The target is a transcriptional repressor from Clostridium senegalense.

Target sequence: MDVCKDLKEKNLKVTKARVSILELLFKSDKCLSANEIWENIRKTLIGIDLSTVYRNLDVLVNKNIIEKDILDNNIYVYSIQEDIHMHTIICERCNKAFEIECPMPKLREYIRLKTGVIITDQCINVKNGICKECNKINEK

Starting binder sequence: SEEERAEFEEEMEDFFDDIDEFNDELNDAGAESEEIRELLRAQKELNRKAFFLSRNFRGNRGPLDYQRGELRRLRRELEELKSR

Computed backbone of the complex, before any changes:
């Protein structure tokens, strides 16, 4: 993921605040609240207020670069929009690589609809399978 | 009017971008200098004033004369800080 490119494509100025927010969210394996984001980036970006973090989060949500969700305790959390992540699957037999859109958005939606549970983890470990070509050997 | 409100919103967004860019410049210069630390504190206060003006704007359905005057004043403050 190229943060600066994403910002420019959405006609947003490249600022340290926006870069820091996006880099943090990309590296995070969990959704983060505005306060958690602020506490992290203020360590390296001096003079940034929580209000600046909220304002930039709103801009990034409005441009569909990040997602905003609400937890059961009424705290808003933010994450990189999942539909911009690619996931790689490798055929076990021919080692050919296949890229697909990250399935986590659909999986989170499915689980939320079925159980009401909001998944905060971003890990999914589906790396291997058998491609259509290799599977034809077993068909008859 | 809706047109005047949209123009002011755009002006506020531009001002916030200018504040953020100034903060980037101060961070690039390094926080070891007391002068830079004073500018960082002044920038923070200016950001707070801009945030309050933005809230005032959203609560005002009438003419924007006061808000425009305040924004001009805040822009002059920013330019003064940049000249230091």
């Amino acid at each position: 993921m190229d943060v600066c490119k994403d910002l420019k494509e959405k006609n947003l100025k490249v600022t340290k605040a926006r870069v820091s927010i996006l880099e943090l969210l990309f590296k995070s394996d969990k959704c983060l609240s505005a306060n958690e984001i602020w506490e992290n980036i203020r360590k390296t970006l001096i003079g940034i207020d929580l209000s600046t973090v909220y304002r930039n989060l709103d801009v990034l949500v409005n441009k569909n670069i990040i997602e905003k969700d609400i937890l059961d305790n009424n705290i808003y959390v933010y994450s990189i929009q999942e539909d911009i992540h690619m996931h790689t699957i490798i055929c076990e037999r021919c080692n050919k690589a296949f890229e697909i859109e990250c399935p986590m958005p659909k999986l989170r939606e499915y689980i939320r609809l079925k159980t009401g549970v909001i998944i905060t983890d971003q890990c999914i470990n589906v790396k291997n399978g058998i491609c259509k070509e290799c599977n034809k050997i077993n068909e008859k | 009017s809706e047109e005047e409100r949209a123009e002011f919103e755009e002006e506020m967004e531009d001002f916030f971008d200018d504040i953020d860019e100034f903060n980037d410049e101060l961070n690039d210069a390094g926080a070891e200098s007391e002068e830079i630390r004073e500018l960082l504190r002044a920038q923070k206060e200016l950001n707070r004033k801009a945030f309050f003006l933005s809230r005032n704007f959203r609560g005002n359905r009438g003419p924007l004369d006061y808000q425009r005057g305040e924004l001009r004043r805040l822009r002059r403050e920013l330019e003064e800080l940049k000249s230091r």

All structures and binding effects described here are inferred by computation, not measured.

The first mutant is N27Q/Q43Y. In the starting binder, N27 on helix 1 rests against target L45 and I46 and hydrogen-bonds to the I46 backbone, while Q43 on helix 2 bonds to the backbone of target G47. Compared with the starting design, the pair produces much looser predicted binding. Q27 keeps the backbone bond and lies against target K16 and L45, but Y43 only grazes target G47 and T52, and binder N23 loses its bond to the target I46 backbone. Poorer anchoring to this target loop may be responsible. The starting design remains the incumbent, the best so far and the parent of the next mutant.

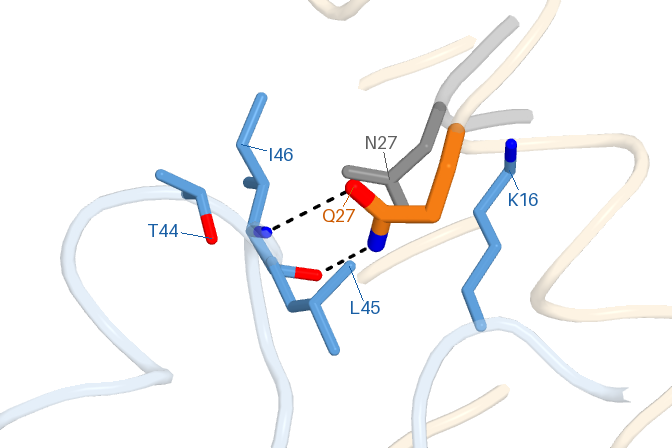
N27Q, with the old side chain in gray, the new one in orange, and target K16, T44, L45 and I46 in blue. These views use one predicted model apiece and draw its polar contacts as dashes; the discussion ignores those that don't recur across predictions.

F16W/D20N/K44Y alters both contact helices. Binder F16 leans on target R55, D20 touches target T15 and forms a salt bridge with R55, and K44 touches target G47 and pairs with D49. If these replacements are introduced, binding is predicted to weaken sharply. The mutant cannot be placed reliably on the target, so its contacts are unknown. Neutralizing the partners of target R55 and D49 is one possible cause, and the added aromatic bulk is another.

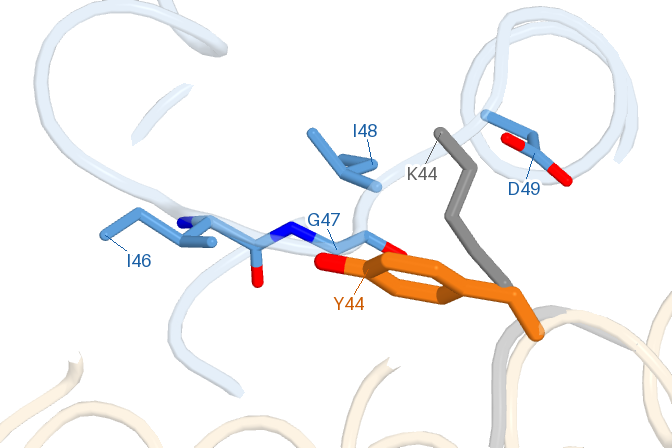
K44Y, overlaid on the earlier design's pose, beside target I46, G47, I48 and D49.

N23R/N47Q replaces binder N23, which hydrogen-bonds to the target I46 backbone, and N47 on helix 2, which bonds to target S51, T52 and R55. This variant is expected to lose much of its affinity. No dependable bound arrangement emerges. Both new side chains are longer and may misplace their polar groups, and arginine adds positive charge near an already basic surface.

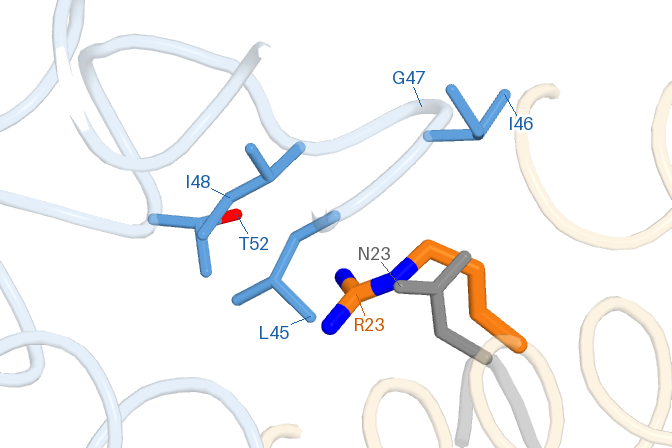
N23R beside target L45, I46, G47, I48 and T52.

N27Q alone lengthens the binder amide that contacts target L45 and I46 by one methylene group. Relative to the incumbent, it produces far looser modelled binding. The position of the binder becomes uncertain, leaving no contacts to explain the loss. In these surroundings, the shorter amide may fit the target loop better.

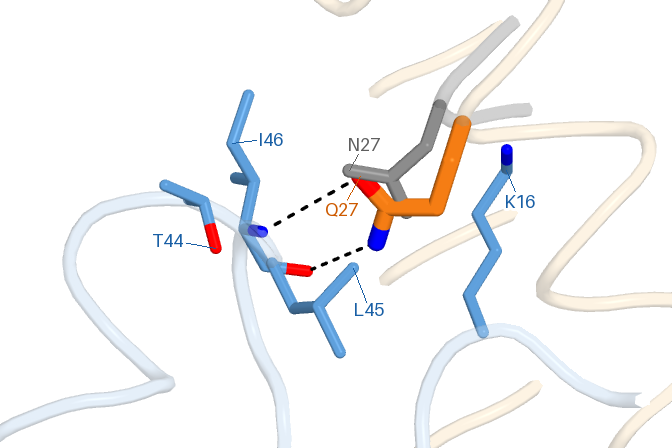
N27Q near target K16, T44, L45 and I46.

F16Q/D28Y changes helix 1, where binder F16 lies against target R55 and D28 forms a salt bridge with target K16. With both replacements, computed binding weakens greatly. The model yields no trustworthy complex. Losing the aromatic surface beside the arginine, the charge opposite the lysine, or both could account for this.

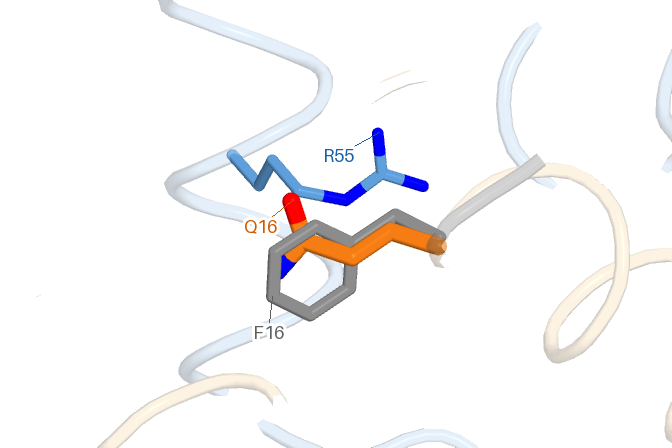
F16Q beside target R55.

D20Y/N23G replaces the binder aspartate that meets target T15 and R55 and the asparagine bonded to the target I46 backbone. The variant is predicted to suffer a large loss of affinity. Its binding mode is unresolved. Tyrosine cannot supply the salt bridge, while glycine offers no side chain and tends to destabilize helices, so either may contribute.

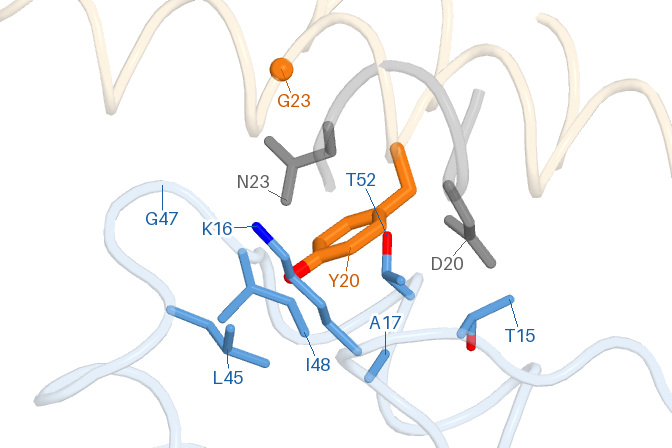
D20Y/N23G among target T15, K16, A17, L45, G47, I48 and T52.

D24E/D28Q concerns the binder residues around target K16: D24 lies against it and hydrogen-bonds to its backbone, and D28 pairs with its charge. Against the incumbent, the pair gives much looser predicted binding. The new contacts cannot be assigned with confidence. Glutamate keeps the charge but may be too long for the backbone bond, and glutamine gives up the ion pair.

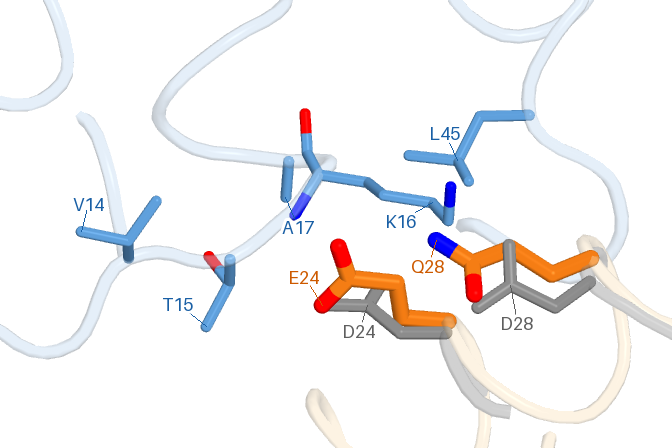
D24E/D28Q, overlaid on the earlier design's pose, with target V14, T15, K16, A17 and L45.

D20I/L40I/F51N combines a change at binder D20, the partner of target T15 and R55, with changes on helix 2, where L40 touches target I46 and F51 touches target S51. If all three are made, binding is expected to weaken severely. No convincing docked structure results. Loss of the acid at position 20 is again a suspect, although it is not tested by itself.

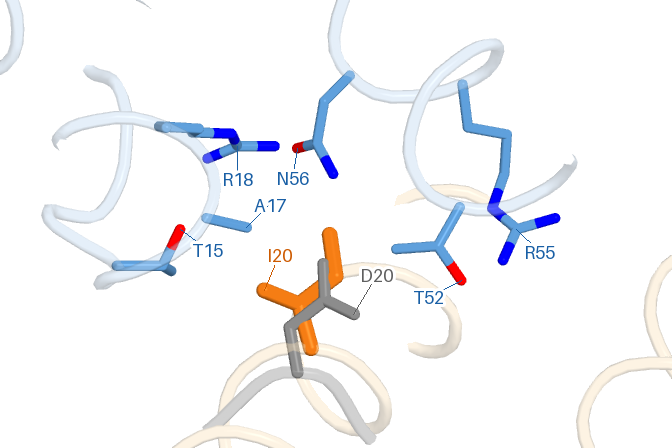
D20I facing target T15, A17, R18, T52, R55 and N56.

D20E/K44E lengthens the binder acid paired with target R55 and reverses the charge of the lysine paired with target D49. The variant loses predicted affinity, though less drastically than the preceding mutants. E20 retains the salt bridge and hydrogen-bonds to target T15 and N56, and E44 bonds to the target G47 backbone. Binder D17 trades its packing against target K13 for a salt bridge to R55, and binder N47 loses its bond to R55. The new bonds apparently do not offset this rearrangement or the placement of an acid near target D49.

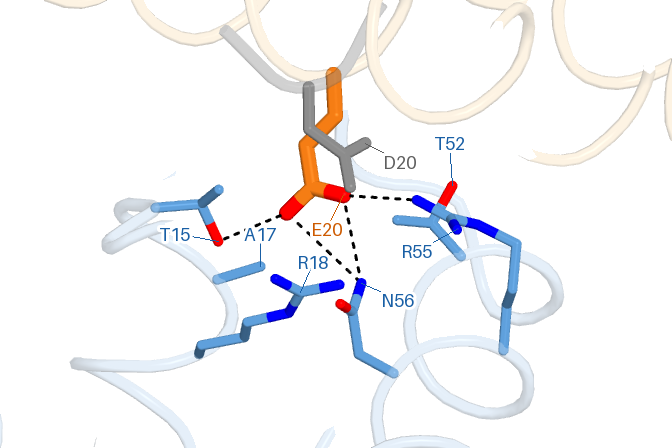
D20E facing target T15, A17, R18, T52, R55 and N56.

K49R/F51Y makes conservative replacements on helix 2, where binder K49 has no consistent target contact and F51 rests on target S51. Compared with the incumbent, it produces tighter predicted binding. Y51 still rests on S51, and R49 stays out of contact. Binder N47 gains a hydrogen bond to target D49, while binder K44 leaves target G47. The benefit may be indirect, as the contacts do not single out either replacement. Both are carried forward in the new incumbent.

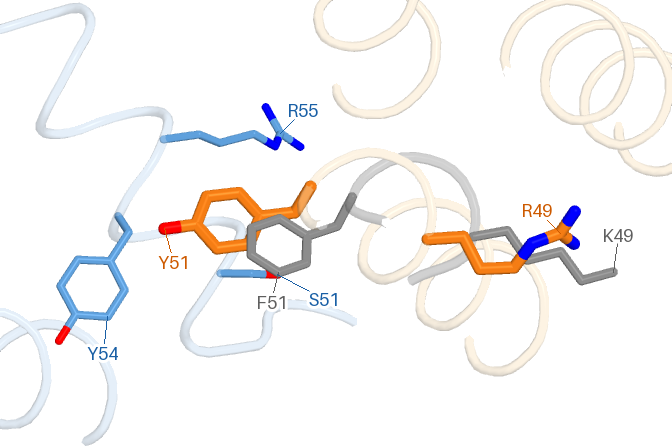
K49R/F51Y with target S51, Y54 and R55.

In N23F/A31P/Q67L, only binder N23 starts with a steady contact, its bond to the target I46 backbone. A31 sits in the loop after helix 1, and Q67 is on helix 3. If these replacements are introduced, modelled binding improves. F23 spreads across target L45, I46, G47 and I48, and P31 meets I46, while L67 makes no lasting contact. Binder N27 and L40 give up their packing against this loop. Covering its nonpolar surface with rings plausibly outweighs the lost contacts, though the individual contributions are not separated. All three replacements join the incumbent.

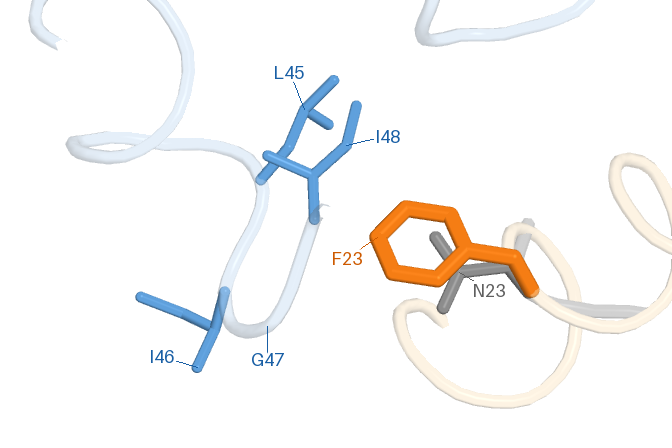
N23F beside target L45, I46, G47 and I48.

N27Q is now made in this background, where binder N27 retains only its hydrogen bond to the target I46 backbone. The variant is predicted to gain affinity. Q27 preserves that bond and adds packing against target K16 and L45. The same replacement is strongly unfavorable in the starting design, so its value depends on context. Possibly F23 and P31 seat the target loop differently, leaving a gap that the longer amide fills. Q27 is kept.

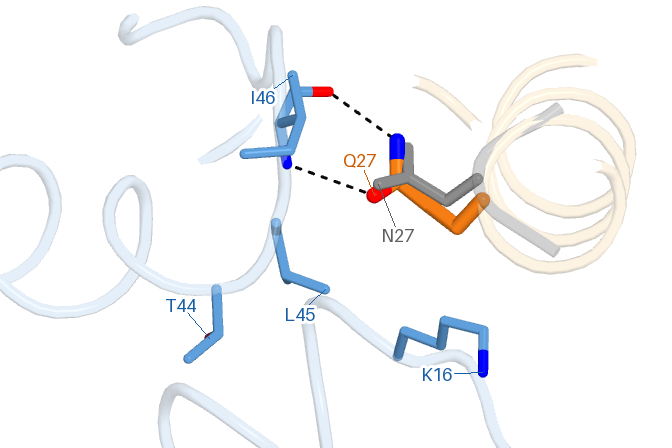
N27Q with target K16, T44, L45 and I46.

D24Q/K44Q removes two binder charges. D24 lies against target T15 and K16 and bonds to the K16 backbone, and K44 now simply touches target D49. Set against the incumbent, the pair produces much looser computed binding. Q24 keeps the backbone bond but loses the packing. Q44 touches target G47 and D49 and bonds to the G47 backbone, while binder F23 loses G47. Since position 44 gains contacts, position 24 is the likelier cause, consistent with a preference for a short acid there.

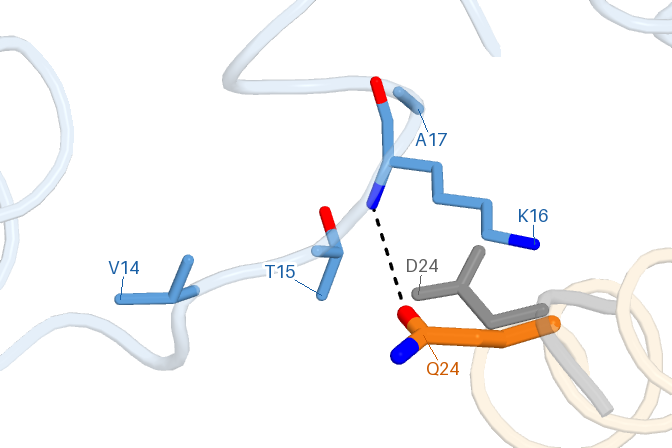
D24Q beside target V14, T15, K16 and A17.

K44A/F52R truncates the binder lysine touching target D49 and replaces F52, a helix 2 residue with no steady target contact. With these changes, binding is expected to stay about the same. A44 still touches D49, and R52 does not engage the target. Binder R48 forms a salt bridge with target D49, perhaps compensating for the lysine, and F23 loses contact with target G47. The incumbent is retained.

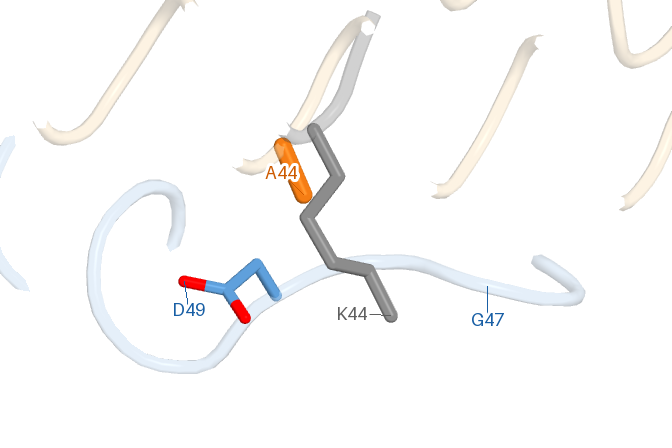
K44A near target G47 and D49.

Q43E/K44A/L71A combines the same truncation opposite target D49 with replacements at binder Q43 and, on helix 3, L71, neither of which steadily contacts the target in the incumbent. The variant roughly keeps the incumbent's predicted affinity. E43 and A71 remain unengaged. Binder R48 packs and pairs with target D49, and Y51 reaches target Y54. However, binder D17, D20 and F23 lose their links to target R18, N56 and G47, respectively. Gains and losses may cancel, and the mutant is not adopted.

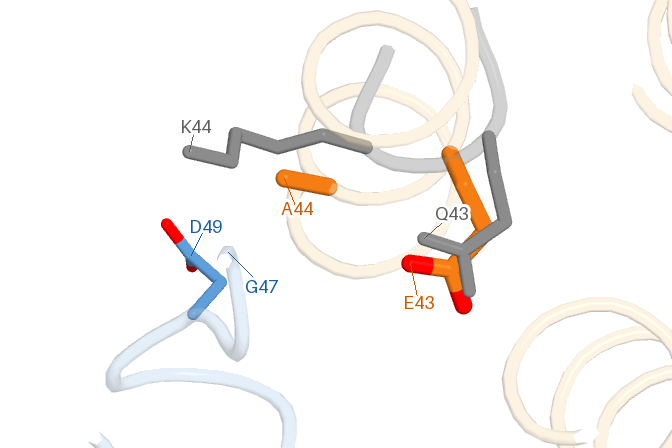
Q43E/K44A near target G47 and D49.

D17H/Q27K/N47Y spans the interface. Binder D17 touches target K13 and pairs with R18, Q27 contacts target K16, L45 and the I46 backbone, and N47 hydrogen-bonds to target S51 and R55. Compared with the incumbent, the combination produces far looser predicted binding. No reliable complex is obtained. Removing an acid and adding a lysine probably suits the basic target surface poorly, and tyrosine may be too large for the polar site at binder position 47.

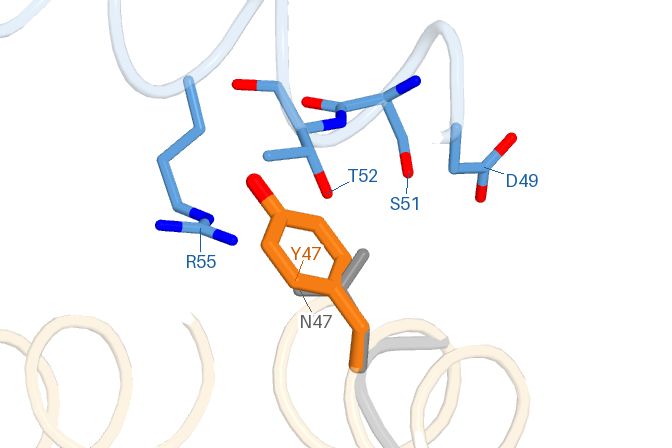
N47Y, overlaid on the earlier design's pose, with target D49, S51, T52 and R55.

K44A/S83A shortens the binder lysine next to target D49 and replaces S83, a noncontacting residue at the end of helix 3. If both are introduced, modelled binding changes little. A44 keeps touching D49, and A83 has no steady contact. Binder R48 again pairs with target D49, N47 settles against target T52 and Y51 against target R55, while F23 loses target G47. All three K44A mutants thus suggest that the lysine is dispensable in this background. The incumbent is unchanged.

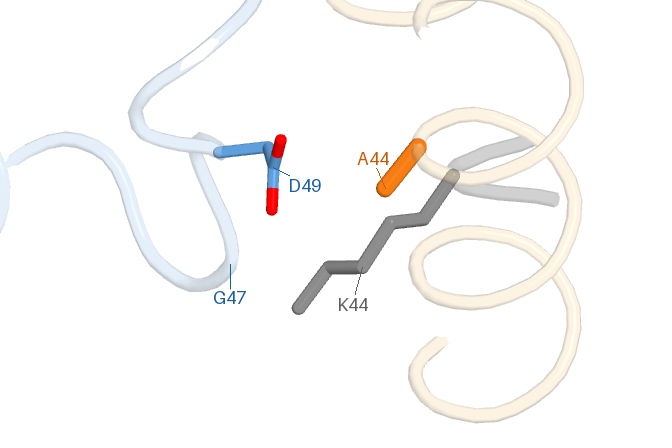
K44A with target G47 and D49.

F16D/Q27L replaces the binder ring lying against target R55 and the amide that touches target K16 and L45 and bonds to the I46 backbone. This variant is predicted to lose a great deal of affinity. D16 maintains contact with R55 and adds a salt bridge. L27 retains the packing but cannot make the backbone bond, and binder P31 loses target I46. A looser hold on the target loop, the missing ring, or both seem to outweigh the new ion pair.

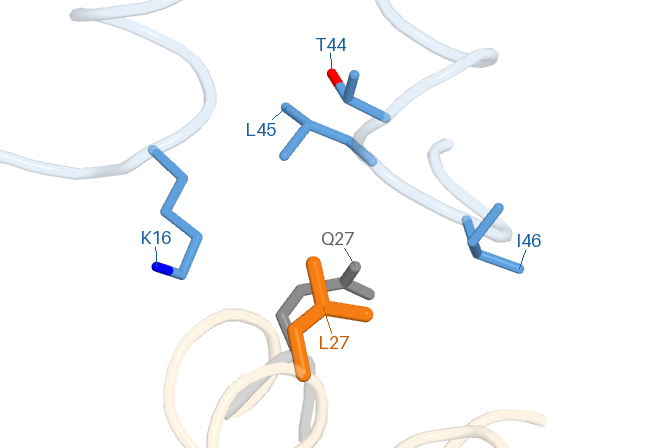
Q27L beside target K16, T44, L45 and I46.

The best design overall is N23F/N27Q/A31P/K49R/F51Y/Q67L. It is predicted to bind far better than the starting design, and its interface is modelled with confidence.

Final binder sequence: SEEERAEFEEEMEDFFDDIDEFFDELQDAGPESEEIRELLRAQKELNRRAYFLSRNFRGNRGPLDYLRGELRRLRRELEELKSR

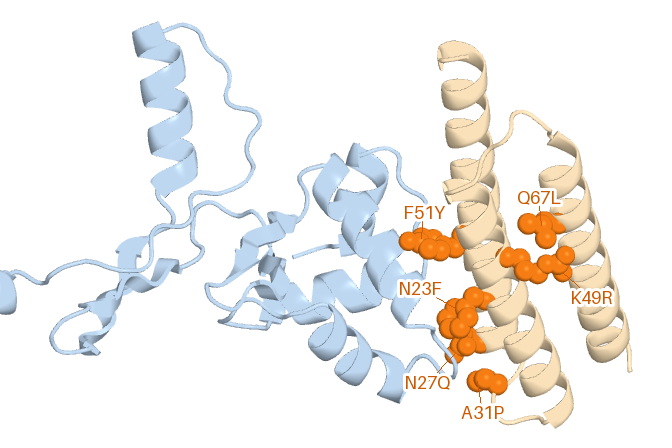
The final complex, with the target in pale blue, the binder in pale orange and the side chains that differ from the start as orange spheres.

The predictions favor a binder whose first helix presents acids to the target's basic residues: D17 to target R18, D20 to target R55, E21 to target K13, and D24 and D28 to the backbone and side chain of target K16. They also favor nonpolar cover for the target loop from L45 to I48, supplied by binder F23 and P31, together with an amide at position 27 that bonds to the target I46 backbone. Asparagine is preferred there in the starting design, and glutamine in the background containing F23 and P31. The best design also retains an aromatic F16 against target R55 and a small polar N47 bonded to target S51 and R55.

Binder position 44 tolerates alanine in the final background, and the contacts leave the contributions of R49, Y51 and L67 unclear. The predictions argue against neutralizing the interface acids of helix 1, lengthening D24, enlarging N47, replacing F16 or removing the amide at position 27, although each of these cautions rests on mutants carrying more than one replacement.